Side-chain swaps in an antibody against a phage helix-turn-helix protein

The starting design was an antibody Fv, modeled with loops from both chains resting on its target, a helix-turn-helix DNA binding domain protein from Caudoviricetes. Every structure and outcome here came from prediction, with nothing measured at the bench.

The target sequence was: MSDIYVKPRTASVTLRCDKCGTGWESDLYRPERWGDEVKAAQPAFDAGWTLYVAARGRRVYCPHHRPTVPMRLLHGTPNRG

The starting design, numbered sequentially along each chain, was: VH: QVQLVQSGAEVKKPGSSVKVSCKASGGISINGLTSWVRQAPGQGLEWMGWIIPLFNFENYAQKFQGRVIITADESSNTAYMELNSLKSEDTAVYYCAKIDDRKHKSYLSSLIVELDIWGQGTMVTVSS VL: DIVLTQTPLSLPVSLGDQASISCRSSQSLLLDDGNNSLHWYLQKPGQSPKLLIYKASNRASGVPDRFSGSGSGTDFTLKISRVEAEDLGVYFCSQSNLALPMTFGAGTKLELK

Predicted structure:
Amino acid sequence: MSDIYVKPRTASVTLRCDKCGTGWESDLYRPERWGDEVKAAQPAFDAGWTLYVAARGRRVYCPHHRPTVPMRLLHGTPNRG
Amino acid sequence: QVQLVQSGAEVKKPGSSVKVSCKASGGISINGLTSWVRQAPGQGLEWMGWIIPLFNFENYAQKFQGRVIITADESSNTAYMELNSLKSEDTAVYYCAKIDDRKHKSYLSSLIVELDIWGQGTMVTVSS
Amino acid sequence: DIVLTQTPLSLPVSLGDQASISCRSSQSLLLDDGNNSLHWYLQKPGQSPKLLIYKASNRASGVPDRFSGSGSGTDFTLKISRVEAEDLGVYFCSQSNLALPMTFGAGTKLELK
């Protein structure tokens, strides 16, 4: 008798500040749809982490940092905030 | 069978508005990115804007800013594009198109969006 | 906005020919992650566009291997190794990323001689 086991796929979101390299990691979650990682990262965004976009890439900042050039904010609330 | 089904053809007068619907079915969610693209008769493709209902994000082409409103209704899994102050130049086929939100897993790590799924198109004729 | 210039605008072929279509971007489409935000669509007569190639070189599901995409940065090419009747239509290159207005090339009509 043979059984087939498929291990449930779980993941975490890792954010790393583009200015200082400080890391943040989410709890484990199950990615099912595009955008699910935002739910897993919401505690970081609530705590002041931000994600910005520009033409050639994206940038992530911890609560202590911000982009030094104009970029569009997609997630998070800059502190002061 | 993944589908985007759009509302039927419309004939409009200049100065009026049109609202085209785009219903997603077959397991895809309207909460992901939906883009609207139009094509005038015999012409190329022109991007109008996109919406990501999951995050309440929207982006409009500068040409249409102030005239186009893109919305979504999660309960009916339907997106809408409303174009106001219609002109004869707005005569076109209007398409909705989506990422396949079951395949894309890297929203936070990637800016790139390809449109996997297209609606059948809605002809809007604006006759002066 | 990023301008995409396709050449040729019309490409007459015989069935079985090799076809090659160029797309040149006014700005580099190579992103920080090493991917290019350049895609190819085919619009057959009377139909909606259909994704053929994404991220410059990846075939979409169900696309035959006679289609190939190449290039990086500003210069991109779509090749069809053996044109079949079902390949006729208008080919569009497109760039899209979340930070920019999406744009399309003017299209290349692949048609029988």
């Amino acid at each position: 008798m043979s059984d087939i086991y498929v291990k449930p796929r779980t993941a975490s979101v890792t954010l790393r500040c583009d200015k200082c390299g400080t890391g943040w990691e989410s709890d484990l979650y199950r990615p099912e749809r595009w955008g699910d990682e935002v739910k897993a990262a919401q505690p970081a965004f609530d705590a002041g982490w931000t994600l910005y976009v520009a033409a050639r890439g994206r940038r992530v900042y911890c609560p202590h940092h911000r982009p030094t050039v104009p970029m569009r904010l997609l997630h998070g609330t800059p502190n002061r905030g | 069978q993944v589908q985007l089904v759009q509302s039927g053809a419309e004939v409009k007068k200049p100065g009026s508005s049109v609202k085209v619907s785009c219903k997603a079915s077959g397991g895809i969610s309207i909460n992901g990115l939906t883009s609207w693209v139009r094509q005038a008769p015999g012409q190329g493709l022109e991007w109008m804007g996109w919406i990501i209902p999951l995050f309440n994000f929207e982006n409009y082409a500068q040409k249409f800013q102030g005239r186009v409103i893109i919305t979504a209704d999660e309960s009916s899994n339907t997106a809408y594009m409303e174009l106001n102050s219609l002109k004869s130049e707005d005569t076109a086929v209007y398409y909705c198109a989506k990422i396949d939100d079951r395949k894309h897993k890297s929203y936070l790590s990637s800016l790139i969006v390809e449109l996997d799924i297209w609606g059948q198109g809605t002809m809007v004729t604006v006759s002066s | 906005d990023i301008v995409l210039t396709q050449t040729p605008l019309s490409l007459p072929v015989s069935l079985g020919d090799q076809a090659s279509i160029s797309c040149r971007s006014s700005q580099s489409l190579l992103l920080d992650d090493g991917n290019n935000s350049l895609h190819w669509y085919l619009q057959k007569p009377g139909q909606s566009p259909k994704l053929l190639i994404y991220k410059a070189s990846n075939r979409a599901s169900g696309v035959p291997d006679r289609f190939s995409g190449s290039g990086s940065g500003t210069d991109f090419t779509l090749k069809i190794s053996r044109v079949e009747a079902e390949d006729l239509g208008v080919y569009f290159c497109s760039q899209s990323n979340l930070a920019l207005p999406m744009t399309f090339g003017a299209g290349t009509k692949l048609e029988l001689k």

Heavy-chain I52, I99, D101, H104 and Y107 gathered around W34 in a target loop, while heavy-chain F55 and L108 lay against V38 in the adjoining target helix. Heavy-chain L111 met target V53 and G57, and the light-chain loops followed the target's turn through A55 and R56.

The first candidate modeled was heavy-chain G32->L + L108->F, and it appeared to impair binding. Heavy-chain L32 leaned on target W34, which heavy-chain I52 no longer did. F108 reached further hydrophobic target residues, including F45 and L51, but lost leucine's backbone hydrogen bonds to target E37 and R58. The wider contact may not have repaid those losses, though neither swap was tested alone.

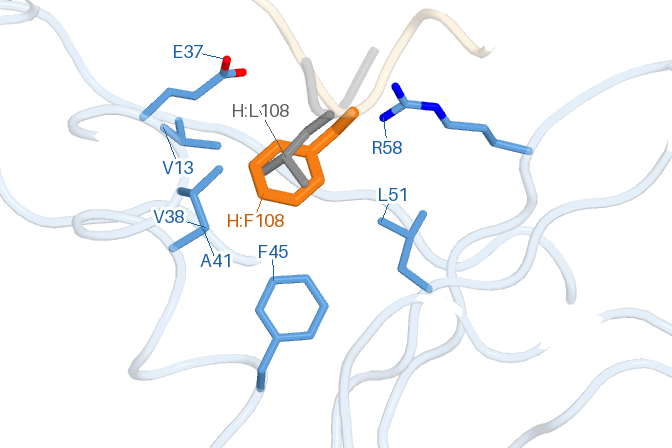
Heavy-chain L108->F near target E37, V38, F45 and L51, with the old side chain gray, the new one orange and target residues blue. Here and below, any dashes link polar atoms that lie close in one sampled model; a bond that most other predictions lack is treated as absent in the text.

Incorporating heavy-chain I99->V + S106->A + L111->K was predicted to reduce affinity sharply. No reliable binding arrangement emerged, so there were no new contacts to read. I99 had rested on target W34, and S106 had only grazed target E37. A charged lysine where L111 had covered target V53 and G57 was one plausible cause.

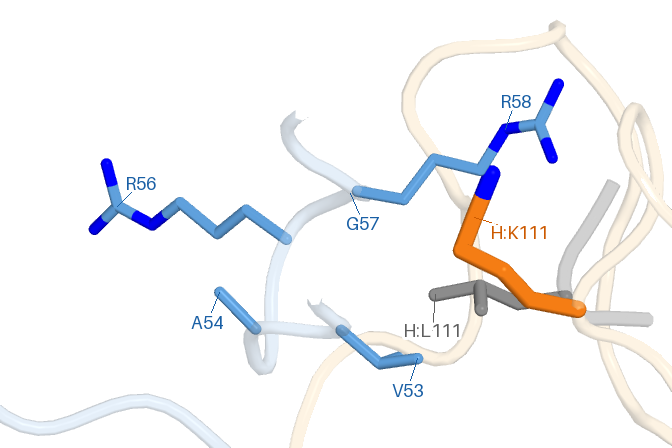
Heavy-chain L111->K beside target V53, G57 and R58.

With heavy-chain S109->F adopted, the target was expected to be held about equally tightly. Serine had brushed target R58, whereas phenylalanine found target L15. Heavy-chain Y107 gained a backbone hydrogen bond to target R58, but others to target R33 and W34 disappeared, so gains and losses may have canceled. The starting design remained the current lead.

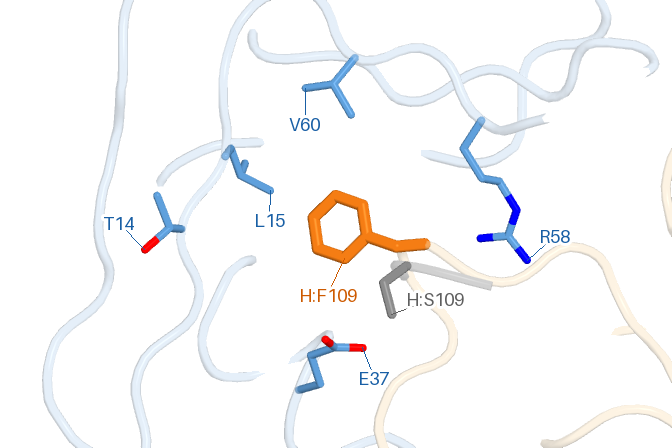
Heavy-chain S109->F with target L15, E37 and R58.

Next came heavy-chain Y107->R + light-chain L98->H, which appeared in the model to impair binding severely. Tyrosine had lain against target W34 and made a backbone hydrogen bond to target E37, while leucine had scarcely reached target R72. The candidate could not be placed with confidence. Added positive charge may have suited this arginine-rich surface poorly, but either swap could have been responsible.

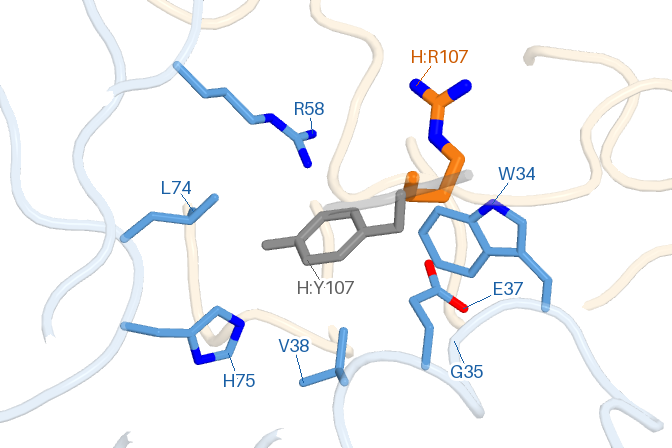
Heavy-chain Y107->R among target W34, E37, V38 and R58.

Introducing heavy-chain S29->A + G32->N left predicted affinity essentially unaltered. Position 29 stayed at the fringe of target R33, while asparagine gave position 32 a side chain to set against target W34. Backbone hydrogen bonds to target R58 appeared, and the one between heavy-chain D101 and target W34 went. Neither swap was kept.

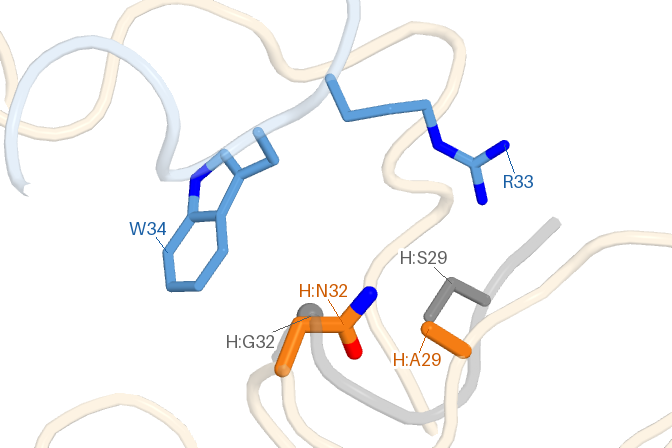
Heavy-chain S29->A + G32->N beside target R33 and W34.

With heavy-chain F55->L + D101->S in place, the computed hold on the target was about as tight as before. Leucine preserved the contacts with target V38 and H75 and added L74. Serine still touched target W34, but gave up aspartate's backbone hydrogen bond there and its salt bridge to target R33. Extra hydrophobic contact perhaps offset the polar losses, and the current lead stood.

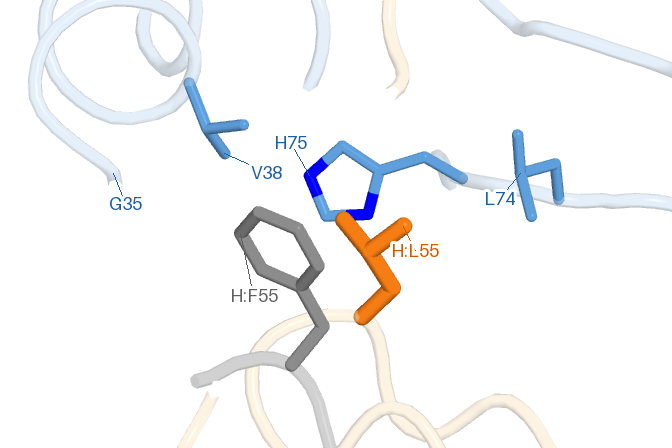
Heavy-chain F55->L with target V38, L74 and H75.

Modeling heavy-chain I99->W + Y107->L suggested enhanced binding, and this candidate became the current lead. Both positions stayed against target W34, one growing as the other shrank. Several backbone hydrogen bonds were lost, including that from position 107 to target E37, so the contacts alone did not explain the gain. A better fit around the target's tryptophan was one possibility.

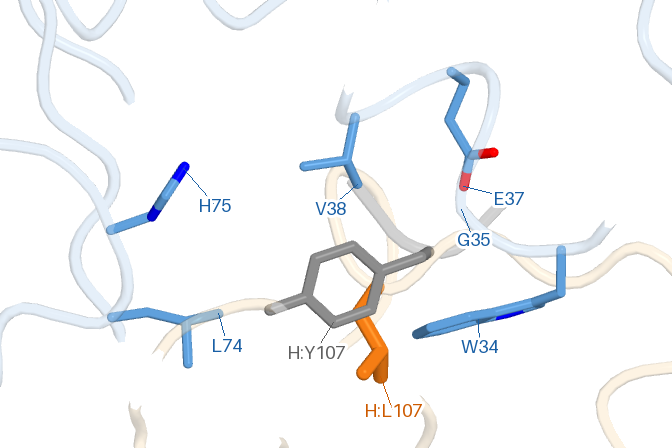
Heavy-chain Y107->L near target W34, E37 and V38.

Adding heavy-chain D101->E was predicted to boost affinity, and it was carried forward. Aspartate in the current lead lay against target W34, and so did glutamate. No new contact accounted for the improvement, although the extra methylene may have let the same negative charge sit more comfortably beside the ring.

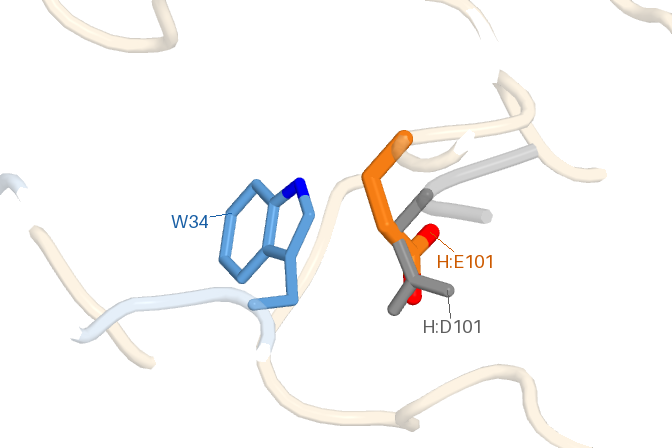
Heavy-chain D101->E beside target W34.

With heavy-chain L33->I + S110->T and light-chain D32->Y + L100->F, the target was expected to be held more tightly, and all four entered the current lead. Light-chain Y32 surrendered aspartate's salt bridges to target R56 and R59, yet kept the backbone pairing and close contact with R56. Light-chain F100 stayed on target A55, heavy-chain T110 skimmed target R58, and heavy-chain I33 made no lasting contact. Elsewhere, heavy-chain F55 reached target L51 and heavy-chain framework residue E74 formed a salt bridge to target R33. No single swap could claim the credit.

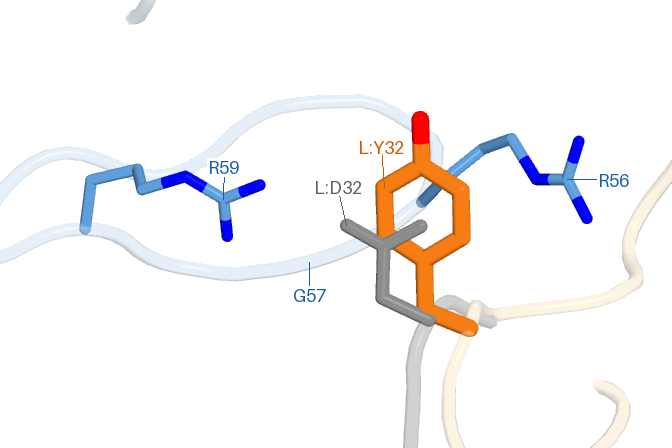
Light-chain D32->Y with target R56, G57 and R59.

The next candidate modeled, heavy-chain N59->F + light-chain L98->I, appeared to weaken binding. Both original residues had hydrogen bonded to target R72, the leucine through its backbone. Phenylalanine could only lean on that arginine, and isoleucine settled against target V53 and L74. Light-chain A99 picked up a backbone bond to target R72, but the trade of polar for nonpolar contact seemed unfavorable.

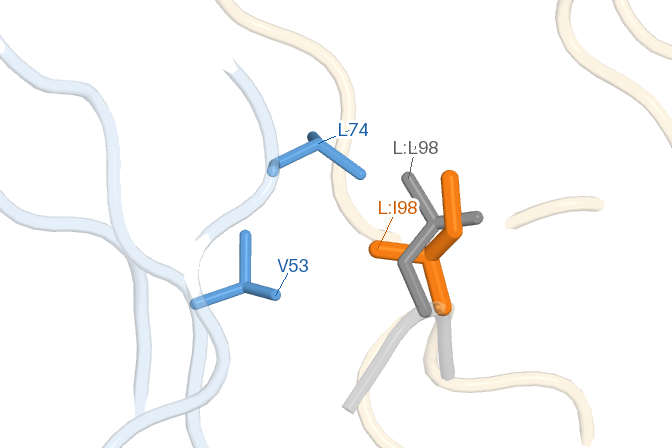
Light-chain L98->I beside target V53 and L74.

Incorporating heavy-chain F57->L + W99->I + S109->H raised predicted affinity, making this the current lead. L57 kept target L74 but let go of R72, and H109 lost serine's backbone hydrogen bond to target R58. Heavy-chain H104 gained contact with target W34, and heavy-chain L108 a backbone bond to target E37. Position 99, back to isoleucine, still met target W34, which suggested that tryptophan had not been essential there.

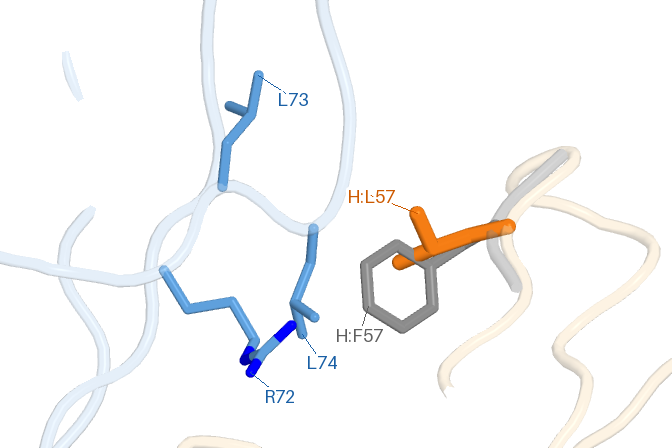
Heavy-chain F57->L near target R72, L73 and L74.

Were heavy-chain L57->R + S106->E + L107->F and light-chain Y32->R adopted, the prediction was a far weaker hold. Heavy-chain R57 hydrogen bonded to the target backbone at L73 and L74, and light-chain R32 formed a salt bridge with target D18. However, R32 also sat close to the positive target R59, and heavy-chain E106 drew back from the negative target E37. Heavy-chain F107 lost target V38, and heavy-chain H104 lost target W34. Charge repulsion and a looser wrap around that tryptophan plausibly outweighed the new bonds.

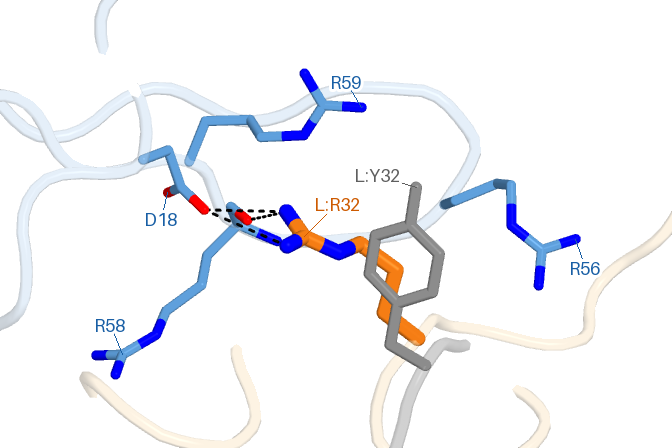
Light-chain Y32->R with target D18, R56, R58 and R59, the old binder laid onto the new pose.

When heavy-chain S106->Q + light-chain N97->L was modeled, binding appeared greatly impaired. Glutamine touched target E37 much as serine had. Leucine rested on target A55 but could not reproduce asparagine's hydrogen bonds to the target backbone at A54 and A55, and neighboring light-chain contacts shifted. Losing that amide seemed the likelier cause.

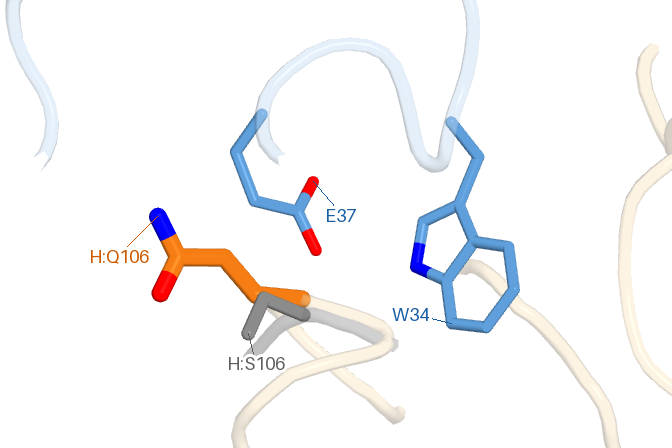
Heavy-chain S106->Q beside target W34 and E37.

Introducing heavy-chain L108->Y and light-chain Q27->M + N97->L + F100->L was predicted to cut affinity steeply. Like phenylalanine earlier, heavy-chain Y108 reached target A41 and L51 while losing the backbone hydrogen bond to target E37. Light-chain M27 and L100 had less contact with target A55 than their predecessors, and L97 again forfeited the bonds to the target backbone. The repeated losses cast suspicion on positions 108 and 97 without isolating either.

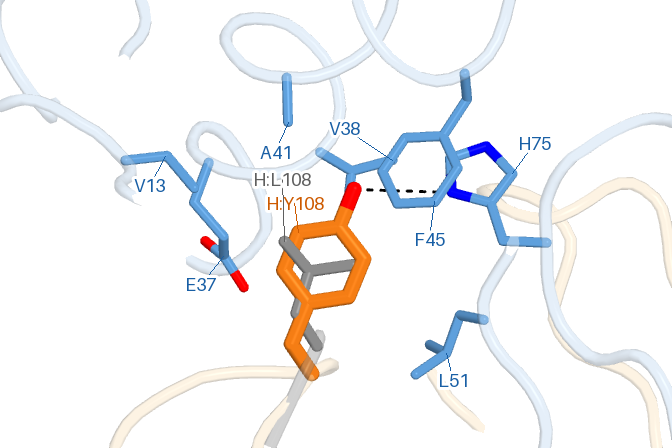
Heavy-chain L108->Y among target E37, V38, A41, F45 and L51.

With heavy-chain L107->F alone, the target was expected to be held more weakly, so leucine stayed. Both residues touched target W34 and V38 and made a backbone hydrogen bond to target E37. The contacts offered no explanation, though a rigid ring may have fitted that space less well than a smaller, branched side chain.

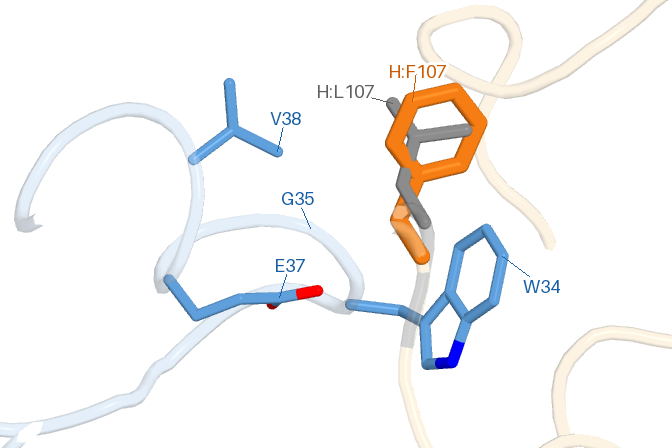
Heavy-chain L107->F with target W34, G35, E37 and V38.

The best design overall carried heavy-chain L33->I + F57->L + D101->E + Y107->L + S109->H + S110->T and light-chain D32->Y + L100->F. It was predicted to bind far better than the start, with a confidently modeled interface.

Its sequence was: VH: QVQLVQSGAEVKKPGSSVKVSCKASGGISINGITSWVRQAPGQGLEWMGWIIPLFNLENYAQKFQGRVIITADESSNTAYMELNSLKSEDTAVYYCAKIDERKHKSLLHTLIVELDIWGQGTMVTVSS VL: DIVLTQTPLSLPVSLGDQASISCRSSQSLLLYDGNNSLHWYLQKPGQSPKLLIYKASNRASGVPDRFSGSGSGTDFTLKISRVEAEDLGVYFCSQSNLAFPMTFGAGTKLELK

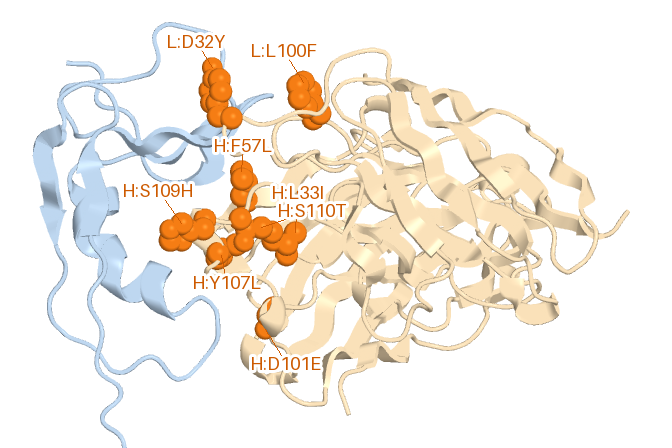
The whole final complex, with the target pale blue, the binder pale orange and side chains that differ from the start as orange spheres.

The predictions favored a binder that surrounded target W34 with heavy-chain I99, E101, H104 and L107. Single swaps supported glutamate over aspartate at 101 and leucine over phenylalanine at 107. Hydrophobic heavy-chain L54, F55, L57 and L108 covered the patch around target V38 and L74, while heavy-chain L111 covered target V53. Along the target's turn, the favored arrangement had light-chain N97 offering an amide to the backbone, light-chain Y32 pairing with target R56, and light-chain F100 resting on target A55.

The changes to avoid, judged only from combined swaps, were aromatic rings at heavy-chain 108, leucine at light-chain 97, and positive charges at heavy-chain 57, 107 or 111 or light-chain 32. On this arginine-rich surface, the predictions leaned toward moderately sized hydrophobic side chains against the helix and intact hydrogen bonds at the turn, and reaching more target residues was not enough in itself.